# Notes on a nanobody facing one acid in a greasy, basic patch

## The site and the starting pose

One acidic side chain stands out on this surface: a lone glutamate among leucines, isoleucines, lysines and arginines. The target is the Rho termination factor N-terminal domain-containing protein from Hyphomicrobiales, possibly one domain of a longer chain. The binder is a nanobody, which meets its target mainly through three loops, CDR1 to CDR3. All structures and outcomes below were computed; none was measured at the bench.

Target sequence: MSRYTVEITNGTATDAQGTIGYDPPLRTFFLQGFPHPKTDECALWFGTFLEEFLTLESIIKTARAQGYEVRGLKREMILAMLNEAGPPHPPSLGERLGIVR

Starting nanobody: EVKLVESGGGLVQPGGSLRLSCAASGSISDYFNIGWYRQTPGKQRDLVADIYITGSTKYGDSVKGRFTISRDNTKNTVYLQMNSLKPEDTAVYYCYGRDLGLDDYWGQGTQVTVSS

A model of the two together, with the target as the first chain:
């Protein structure tokens, strides 16, 4: 699982310790920010279930639709996450039949 | 700050060829994707060709096999080679790019006219 520090803003506040990454077991990009001061809960927490965000574009677009901007993405971070995600593959026959995971 | 500047448009006969250029500010390796859209009056902009940070390319169905997108990092330029041009390829062609933050940028457009 790759994790990179990014800046996240909602227009009024900024979390300079936001996190973006790729979760290979879930096959999703994830984005976390604005943690609660007394818990580990985050006000912004995308990419929590299987294949929720298959592309970097989709998670950034969803964040923007909810008023969040992600800043500080660098070439190396993007290429590393895209390499970890790989190209989308159709499920094998065994995967589609639930025989192999 | 971010600027995409097209060149190479013009008048060409059916069956002819034309190469469009898009000069980018900053390094083209710092674009998530960069490519070409086209628009005829009264219609939405349609994808023509796109090249991604990974080197992968994508083409609109109507141009696949006739148009080729490429990039030259030494000239900081993206090219659209247009072959076997048809009258329906007549449009304003726009360079389009997204930076690493996935913000959109558009060039000013260049006219391509395919006519006798």
């Amino acid at each position: 699982m790759s994790r990179y520090t990014v800046e996240i803003t909602n227009g009024t506040a900024t979390d300079a310790q936001g996190t973006i990454g790729y979760d290979p077991p879930l096959r999703t990009f994830f984005l976390q920010g604005f943690p609660h001061p007394k818990t580990d809960e985050c006000a912004l927490w995308f990419g929590t279930f299987l294949e929720e965000f298959l592309t970097l574009e989709s998670i950034i677009k969803t964040a923007r639709a909810q008023g969040y901007e992600v800043r500080g993405l660098k070439r190396e971070m993007i290429l590393a996450m895209l390499n970890e995600a790989g190209p989308p593959h159709p499920p094998s026959l065994g995967e589609r039949l639930g025989i192999v995971r | 700050e971010v600027k995409l500047v097209e060149s190479g448009g013009g008048l060409v006969q059916p069956g002819g060829s034309l190469r469009l250029s898009c000069a980018a500010s900053g390094s083209i390796s710092d674009y998530f994707n960069i490519g070409w859209y086209r628009q005829t009056p009264g219609k939405q902009r349609d994808l023509v060709a796109d090249i991604y940070i990974t080197g992968s390319t994508k083409y609109g169905d109507s141009v696949k096999g006739r148009f080729t997108i490429s990039r030259d990092n030494t000239k900081n330029t993206v090219y659209l080679q247009m072959n076997s041009l048809k009258p329906e390829d007549t449009a304003v062609y726009y360079c389009y790019g997204r930076d690493l933050g996935l913000d959109d940028y558009w060039g000013q457009g260049t006219q391509v006219t395919v006519s006798s």

Residues are numbered straight along each chain. The acid is target Glu57. In the starting model, Arg98 in the binder's CDR3 formed a salt bridge with it. Binder Phe32 (CDR1), Ile53 (CDR2), and Leu100 and Leu102 (CDR3) covered the greasy parts of the patch, while binder Asp103 paired with target Arg64. The backbones of binder Ser29, Gly101 and Leu102 added hydrogen bonds to target arginines. This design was the first baseline.

## The CDR1 aromatic and the basic stretch

The first step was phenylalanine 32 to arginine in CDR1. The old ring lay against target Glu57 and Ile78. Phenylalanine 32 to arginine in the binder: predicted to be a much poorer binder than the baseline, which stayed in place. The model gave no trustworthy placement for the new side chain. A likely reason is that a charged group was a poor replacement for an aromatic ring against Ile78, even with an acid nearby.

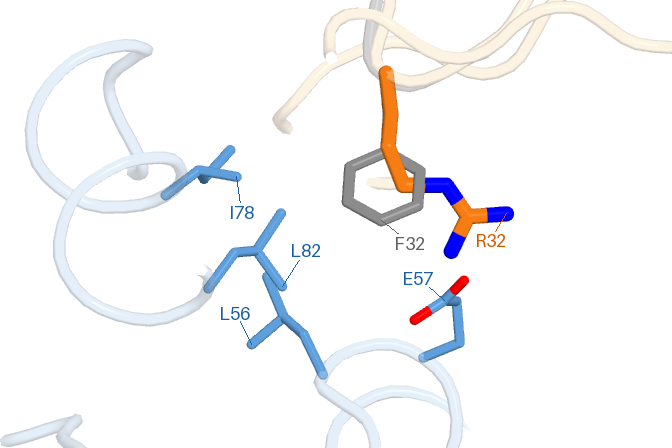
Phenylalanine 32 to arginine laid onto the earlier pose, with the old side chain gray, the new one orange, and target Leu56, Glu57, Ile78 and Leu82 blue. Only one of the repeated predictions is pictured each time, with dashes for its possible hydrogen bonds; the text counts only contacts that most of the models share.

The next step combined three substitutions: tyrosine 52 to arginine in CDR2, and leucine 100 to arginine and aspartate 103 to asparagine in CDR3. Tyr52 had only grazed target Glu57. Leu100 had covered target Lys74, Arg75 and Ile78, and Asp103 had bridged to target Arg64, with target Glu69 uncomfortably near. Set against the baseline, the triple variant's modelled binding was far inferior, and the baseline was kept. No reliable contacts could be read for any of the three. Placing positive charge at position 100, beside Lys74 and Arg75, probably invited repulsion, but the three effects cannot be separated.

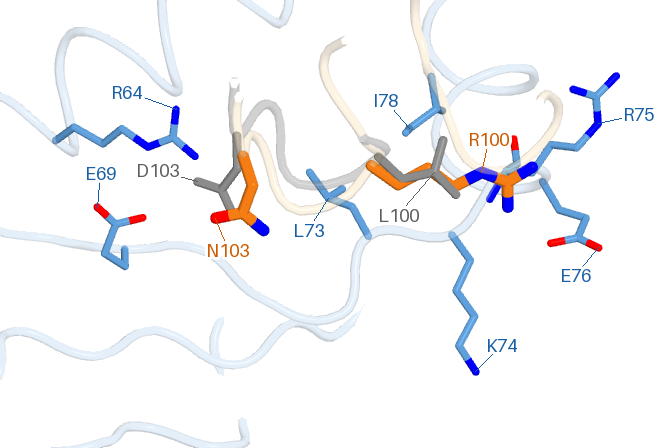
Leucine 100 to arginine and aspartate 103 to asparagine laid onto the earlier pose, with target Arg64, Glu69, Leu73, Lys74, Arg75, Glu76 and Ile78.

## The partner of Glu57 and the CDR2 contact

Arginine 98 to leucine came next, in CDR3, replacing the residue that bridged to target Glu57. Compared with the baseline, this substitution was predicted to produce much looser binding, so the baseline did not change. The interface could not be modelled with confidence. Leucine has no charge to offer the acid, which plausibly accounts for the drop.

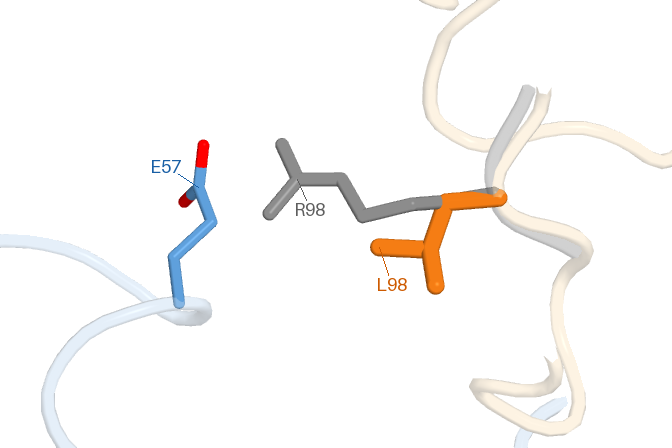
Arginine 98 to leucine laid onto the earlier pose, with target Glu57.

Isoleucine 53 to tryptophan then tested CDR2. The isoleucine had nestled against target Arg75, Ile78 and Leu79. With the baseline as reference, computed affinity fell sharply, and the substitution was not carried forward. Where the tryptophan would sit remained unclear. Its much greater bulk may have been hard to accommodate where a compact side chain had fitted.

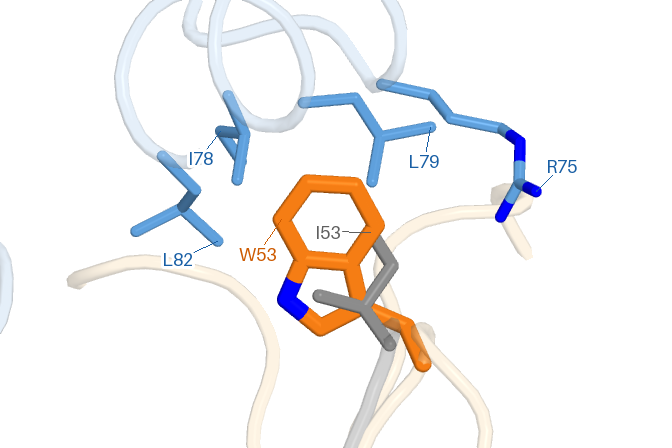
Isoleucine 53 to tryptophan laid onto the earlier pose, with target Arg75, Ile78, Leu79 and Leu82.

## The greasy side chains of CDR3

Leucine 100 to valine was a small trim in CDR3. The leucine had touched target Lys74, Arg75 and Ile78. Leucine 100 to valine in the binder: predicted to be a poorer binder than the baseline, which was retained. The pose shifted, and valine kept only Ile78. The shorter side chain probably covered too little of the surface.

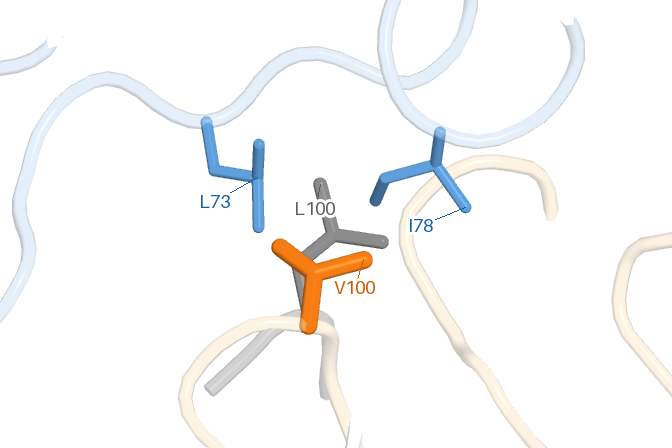
Leucine 100 to valine, the old binder laid onto the new pose, with target Leu73 and Ile78.

Leucine 102 to phenylalanine enlarged the neighboring greasy position. The leucine had rested on target Glu57 and Ile60, and its backbone had hydrogen-bonded to target Arg64. Set against the baseline, the variant's predicted binding was superior, and it became the new baseline. In a shifted pose, Phe102 reached target Leu56 as well as Glu57 and Ile60. The backbone bond was no longer seen, and binder Phe32 gave up its contact with Glu57. The larger ring's added greasy contact may have outweighed those losses.

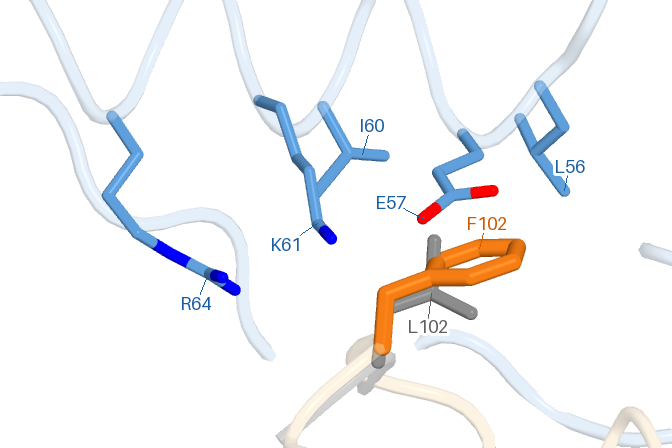
Leucine 102 to phenylalanine, with target Leu56, Glu57, Ile60, Lys61 and Arg64.

## The margins of CDR1 and CDR2

Tyrosine 31 to phenylalanine removed one hydroxyl from CDR1, at a residue with no lasting contact to the target. Compared with the baseline, it was predicted to give equivalent binding, and the baseline stayed as it was. Phe31 made no lasting contact either, though the backbone of binder Ile53 gained a hydrogen bond to target Arg75. The hydroxyl was probably dispensable because it had no partner on the target.

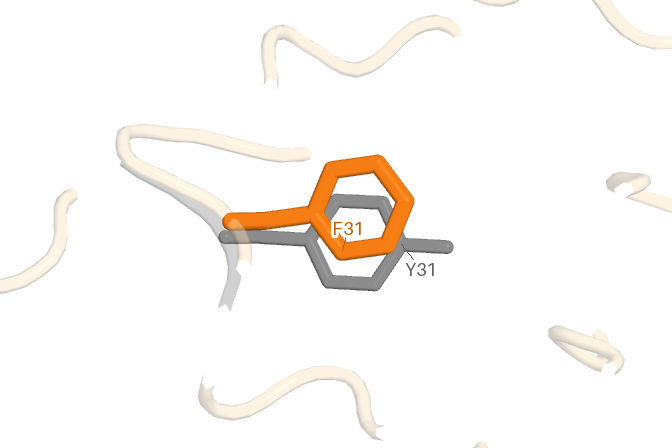
Tyrosine 31 to phenylalanine, with no target residue close enough to be drawn.

Threonine 54 to isoleucine put a greasier side chain in CDR2, where threonine had only brushed target Leu79 and Leu82. With the baseline as reference, modelled affinity decreased greatly, and the substitution was dropped. Yet Ile54 made a fuller contact with Leu79. The contacts do not explain the result, which shows that added greasy contact alone did not guarantee a better prediction.

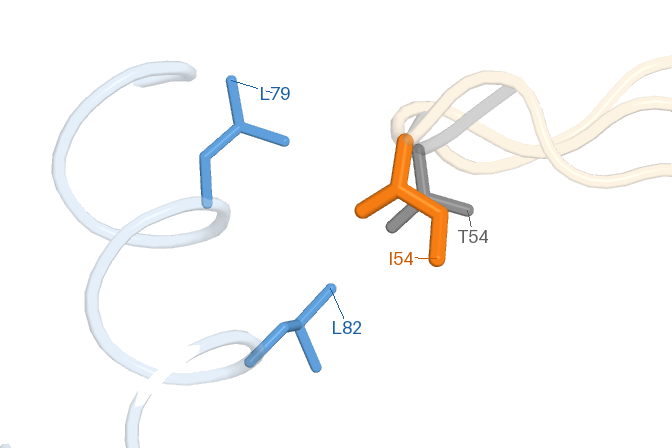
Threonine 54 to isoleucine, with target Leu79 and Leu82.

## Across CDR1 and CDR3

Three substitutions were then made together: phenylalanine 32 to tyrosine, leucine 100 to phenylalanine, and aspartate 103 to asparagine. In the current baseline, Phe32 touched target Ile78 and Leu82, Leu100 covered Lys74, Arg75 and Ile78, and Asp103 bridged to Arg64. The triple variant in the binder: predicted to be a better binder than the baseline, which it replaced. Tyr32 kept Ile78, Phe100 extended to target Leu73 while holding the older contacts, and Asn103 only skimmed Arg64. The broader reach of Phe100 may have helped, but this step could not divide the gain among the three.

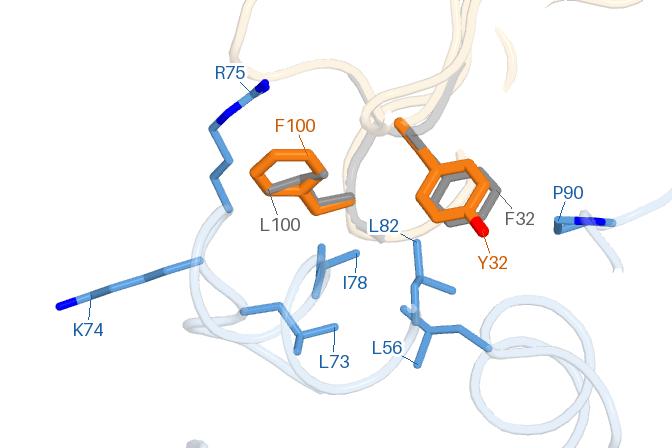
Leucine 100 to phenylalanine and phenylalanine 32 to tyrosine, the old binder laid onto the new pose, with target Leu56, Leu73, Lys74, Arg75, Ile78, Leu82 and Pro90.

Another trio followed: isoleucine 53 to glutamine, glycine 101 to tyrosine, and phenylalanine 102 to glycine. Ile53 had covered target Arg75, Ile78 and Leu79; the Gly101 backbone had bonded to Arg64; Phe102 had covered Leu56, Glu57 and Ile60. Set against the baseline, the variant's computed binding was far inferior, and the baseline held. None of the three new residues could be placed dependably. Loss of greasy surface at 53 and 102 is a reasonable suspect, though no single change can be blamed.

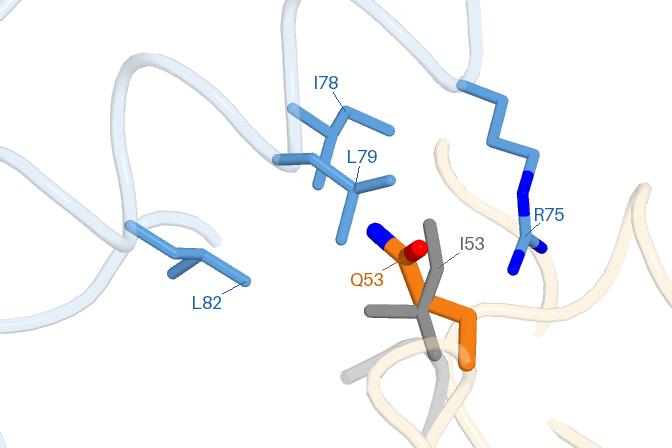
Isoleucine 53 to glutamine laid onto the earlier pose, with target Arg75, Ile78, Leu79 and Leu82.

## Position 100 and its neighbors

Phenylalanine 100 to valine isolated one of the newer aromatic residues, which had touched target Leu73, Lys74, Arg75 and Ile78. Compared with the baseline, it was predicted to produce looser binding, and the baseline was unchanged. Val100 held only Ile78 in a shifted pose, while the backbone of binder Phe102 gained a hydrogen bond to target Arg64. As with the earlier valine, a small side chain probably covered too little.

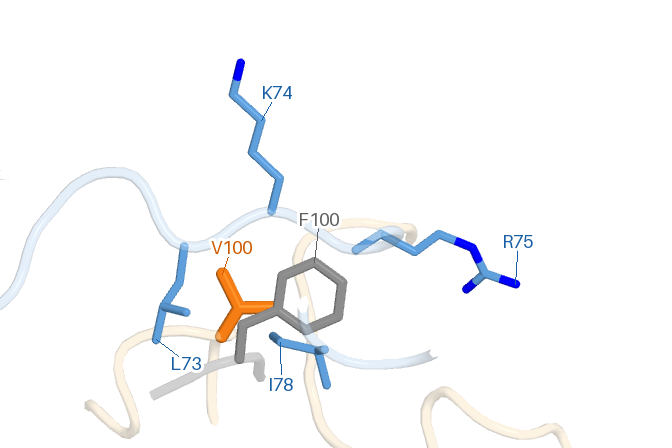
Phenylalanine 100 to valine, with target Leu73, Lys74, Arg75 and Ile78.

Tyrosine 31 to phenylalanine was repeated in the newer baseline, where Tyr31 still lacked a lasting target contact. With that baseline as reference, predicted affinity was maintained, and the substitution was not carried forward. The pose moved somewhat, but Phe31 found no steady partner. That again fits a hydroxyl with no role at the interface.

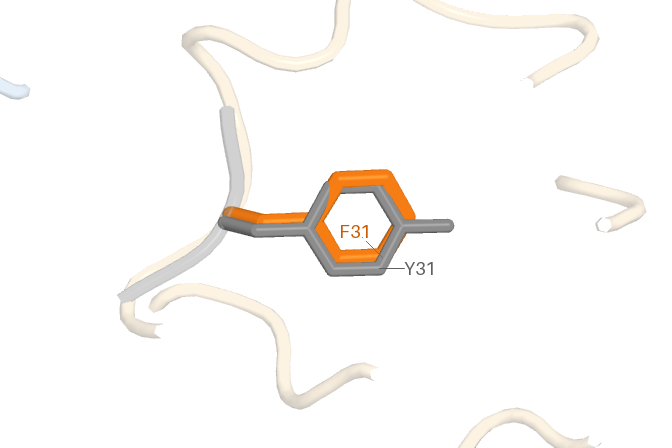
Tyrosine 31 to phenylalanine in the newer baseline, with no target residue close enough to be drawn.

The next trio was arginine 98 to serine, phenylalanine 100 to tyrosine, and asparagine 103 to methionine. Arg98 had bridged to target Glu57, Phe100 had covered Leu73, Lys74, Arg75 and Ile78, and Asn103 had skimmed Arg64. The combination in the binder: predicted to be a much poorer binder than the baseline, which remained. Ser98 made no lasting contact. Tyr100 hydrogen-bonded to Arg75 and touched Ile78 but lost Leu73 and Lys74; Met103 still only skimmed Arg64. Leaving Glu57 without its positive partner may have contributed, but the changes came together.

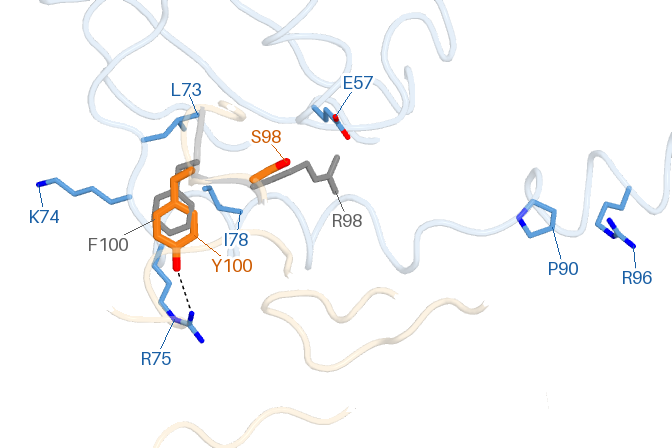
Phenylalanine 100 to tyrosine and arginine 98 to serine, with target Glu57, Leu73, Lys74, Arg75, Ile78, Pro90 and Arg96.

## Position 102 and the hold on Glu57

Phenylalanine 102 to tyrosine added one hydroxyl to the ring resting on target Leu56, Glu57 and Ile60. Set against the baseline, the variant's modelled binding was found to be far inferior, and the baseline stayed. The new ring had no dependable position. The added polarity may have suited this largely greasy spot poorly.

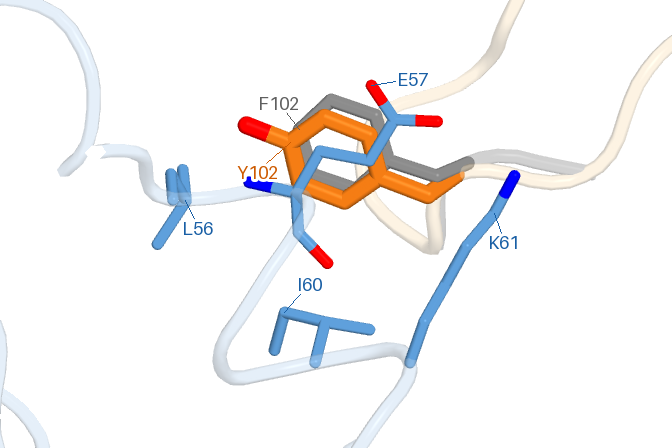
Phenylalanine 102 to tyrosine laid onto the earlier pose, with target Leu56, Glu57, Ile60 and Lys61.

Isoleucine 53 to tyrosine, phenylalanine 100 to methionine, and phenylalanine 102 to asparagine were tried together. The old residues covered, in turn, target Arg75, Ile78 and Leu79; Leu73, Lys74, Arg75 and Ile78; and Leu56, Glu57 and Ile60. Compared with the baseline, the trio was predicted to produce much looser binding, and the baseline was kept. The nanobody moved to another part of the target: Tyr53 met Phe34, Met100 met Pro37, and Asn102 met Thr39. Changing three greasy contacts at once may have removed what held the original pose, but their shares are unknown.

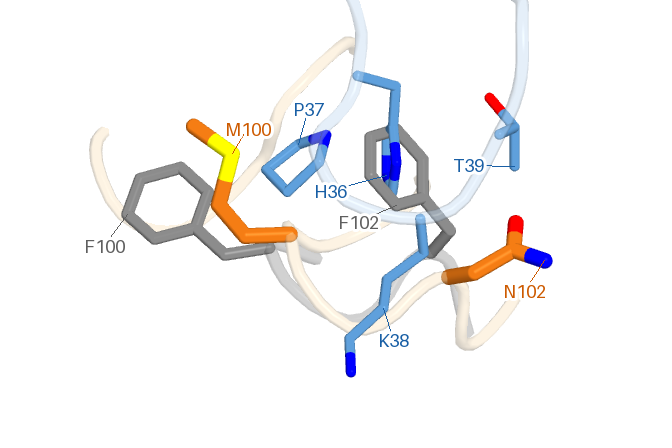
Phenylalanine 102 to asparagine and phenylalanine 100 to methionine, the old binder laid onto the new pose, with target His36, Pro37, Lys38 and Thr39.

Arginine 98 to leucine was tried again, now in the newer baseline, where Arg98 still bridged to target Glu57. With that baseline as reference, computed affinity decreased greatly, and the arginine was kept. Leu98 still touched Glu57, but without a charge to pair with it. Binder Asp104 gained a salt bridge to target Lys61, and the Phe102 backbone a hydrogen bond to Arg64, while Phe100 lost Leu73 and Lys74. The missing charge at Glu57 is again the simplest explanation.

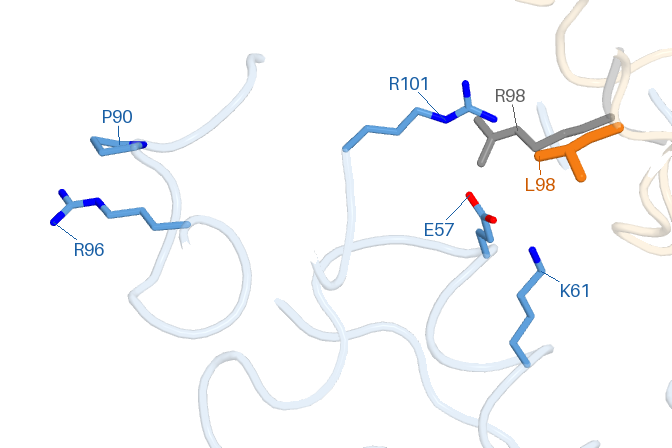
Arginine 98 to leucine in the newer baseline, with target Glu57, Lys61, Pro90, Arg96 and Arg101.

Phenylalanine 102 to isoleucine kept the position greasy but removed the ring that touched target Leu56, Glu57 and Ile60. This substitution in the binder: predicted to be a poorer binder than the baseline, which did not change. Ile102 touched Glu57, Ile60 and Lys61, and its backbone bonded to Arg64. Binder Tyr32 gained contacts with Leu56 and Glu57, including a hydrogen bond to Glu57, but Ile53 lost Ile78 and Phe100 lost Leu73. The gains evidently did not compensate in the prediction, perhaps because the aromatic surface was missing.

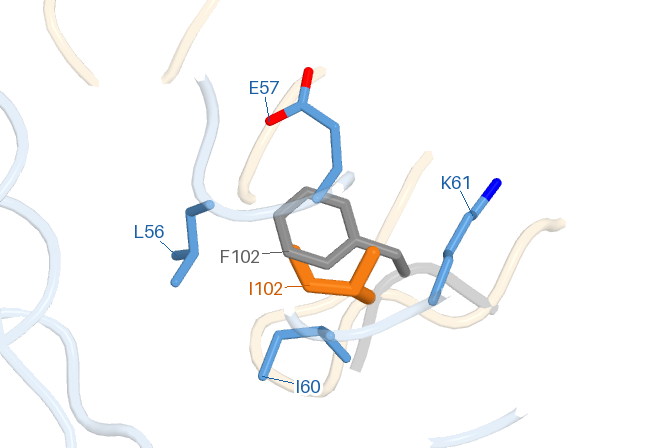
Phenylalanine 102 to isoleucine, with target Leu56, Glu57, Ile60 and Lys61.

## CDR2 against the helix

Isoleucine 53 to tryptophan was revisited in the newer baseline, where Ile53 still touched target Arg75, Ile78 and Leu79. Set against that baseline, the variant's predicted binding was far inferior, and isoleucine was retained. The tryptophan again had no believable placement. Excess bulk remains a plausible reason.

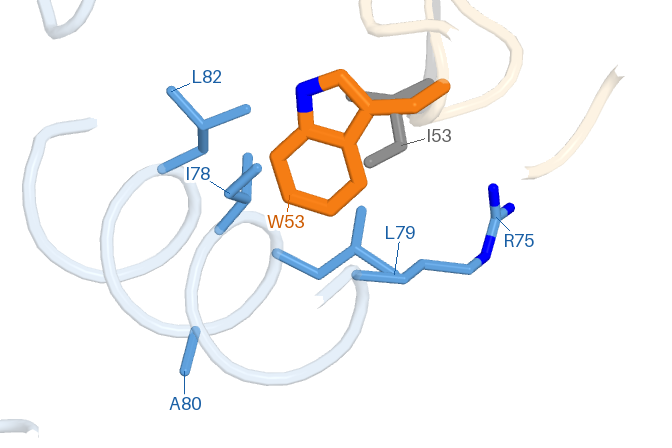
Isoleucine 53 to tryptophan in the newer baseline, laid onto the earlier pose, with target Arg75, Ile78, Leu79, Ala80 and Leu82.

## What this patch wants from a binder

The best design overall carried tyrosine 32, phenylalanine 100, phenylalanine 102 and asparagine 103. It was predicted to bind better than the starting nanobody, with moderate confidence in its interface.

Final nanobody: EVKLVESGGGLVQPGGSLRLSCAASGSISDYYNIGWYRQTPGKQRDLVADIYITGSTKYGDSVKGRFTISRDNTKNTVYLQMNSLKPEDTAVYYCYGRDFGFNDYWGQGTQVTVSS

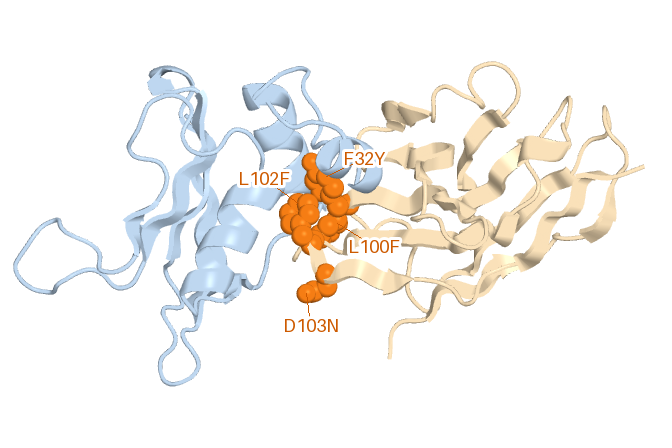
The whole final complex, with the target pale blue, the binder pale orange, and the side chains that differ from the start shown as orange spheres.

The predictions favor a positive side chain facing target Glu57. Arginine 98 filled that role, and leucine failed there in both baselines; serine also failed, though in company with other changes.

Around that charge pair, they favor well-fitted greasy contacts. At 102, phenylalanine did better than leucine, isoleucine or tyrosine, so a ring without added polarity looks best against Leu56 and Ile60. At 100, phenylalanine beat valine directly; its edge over leucine is less certain, because that exchange came with two others. Positive charge near Lys74 and Arg75 looks unwise, though it too was tested only in a group. At 53, isoleucine suited Arg75, Ile78 and Leu79, and tryptophan should be avoided.

At 32, an aromatic residue is favored over arginine, with tyrosine acceptable in the best combination. Asparagine at 103 was also acceptable there, so the salt bridge to Arg64 does not appear essential. Position 31 tolerated losing its hydroxyl, and threonine 54 is best left alone, for reasons the contacts do not reveal.

The broader lesson is to judge the whole interface. Several variants gained a contact, even a hydrogen bond or salt bridge, and were still predicted to bind less well.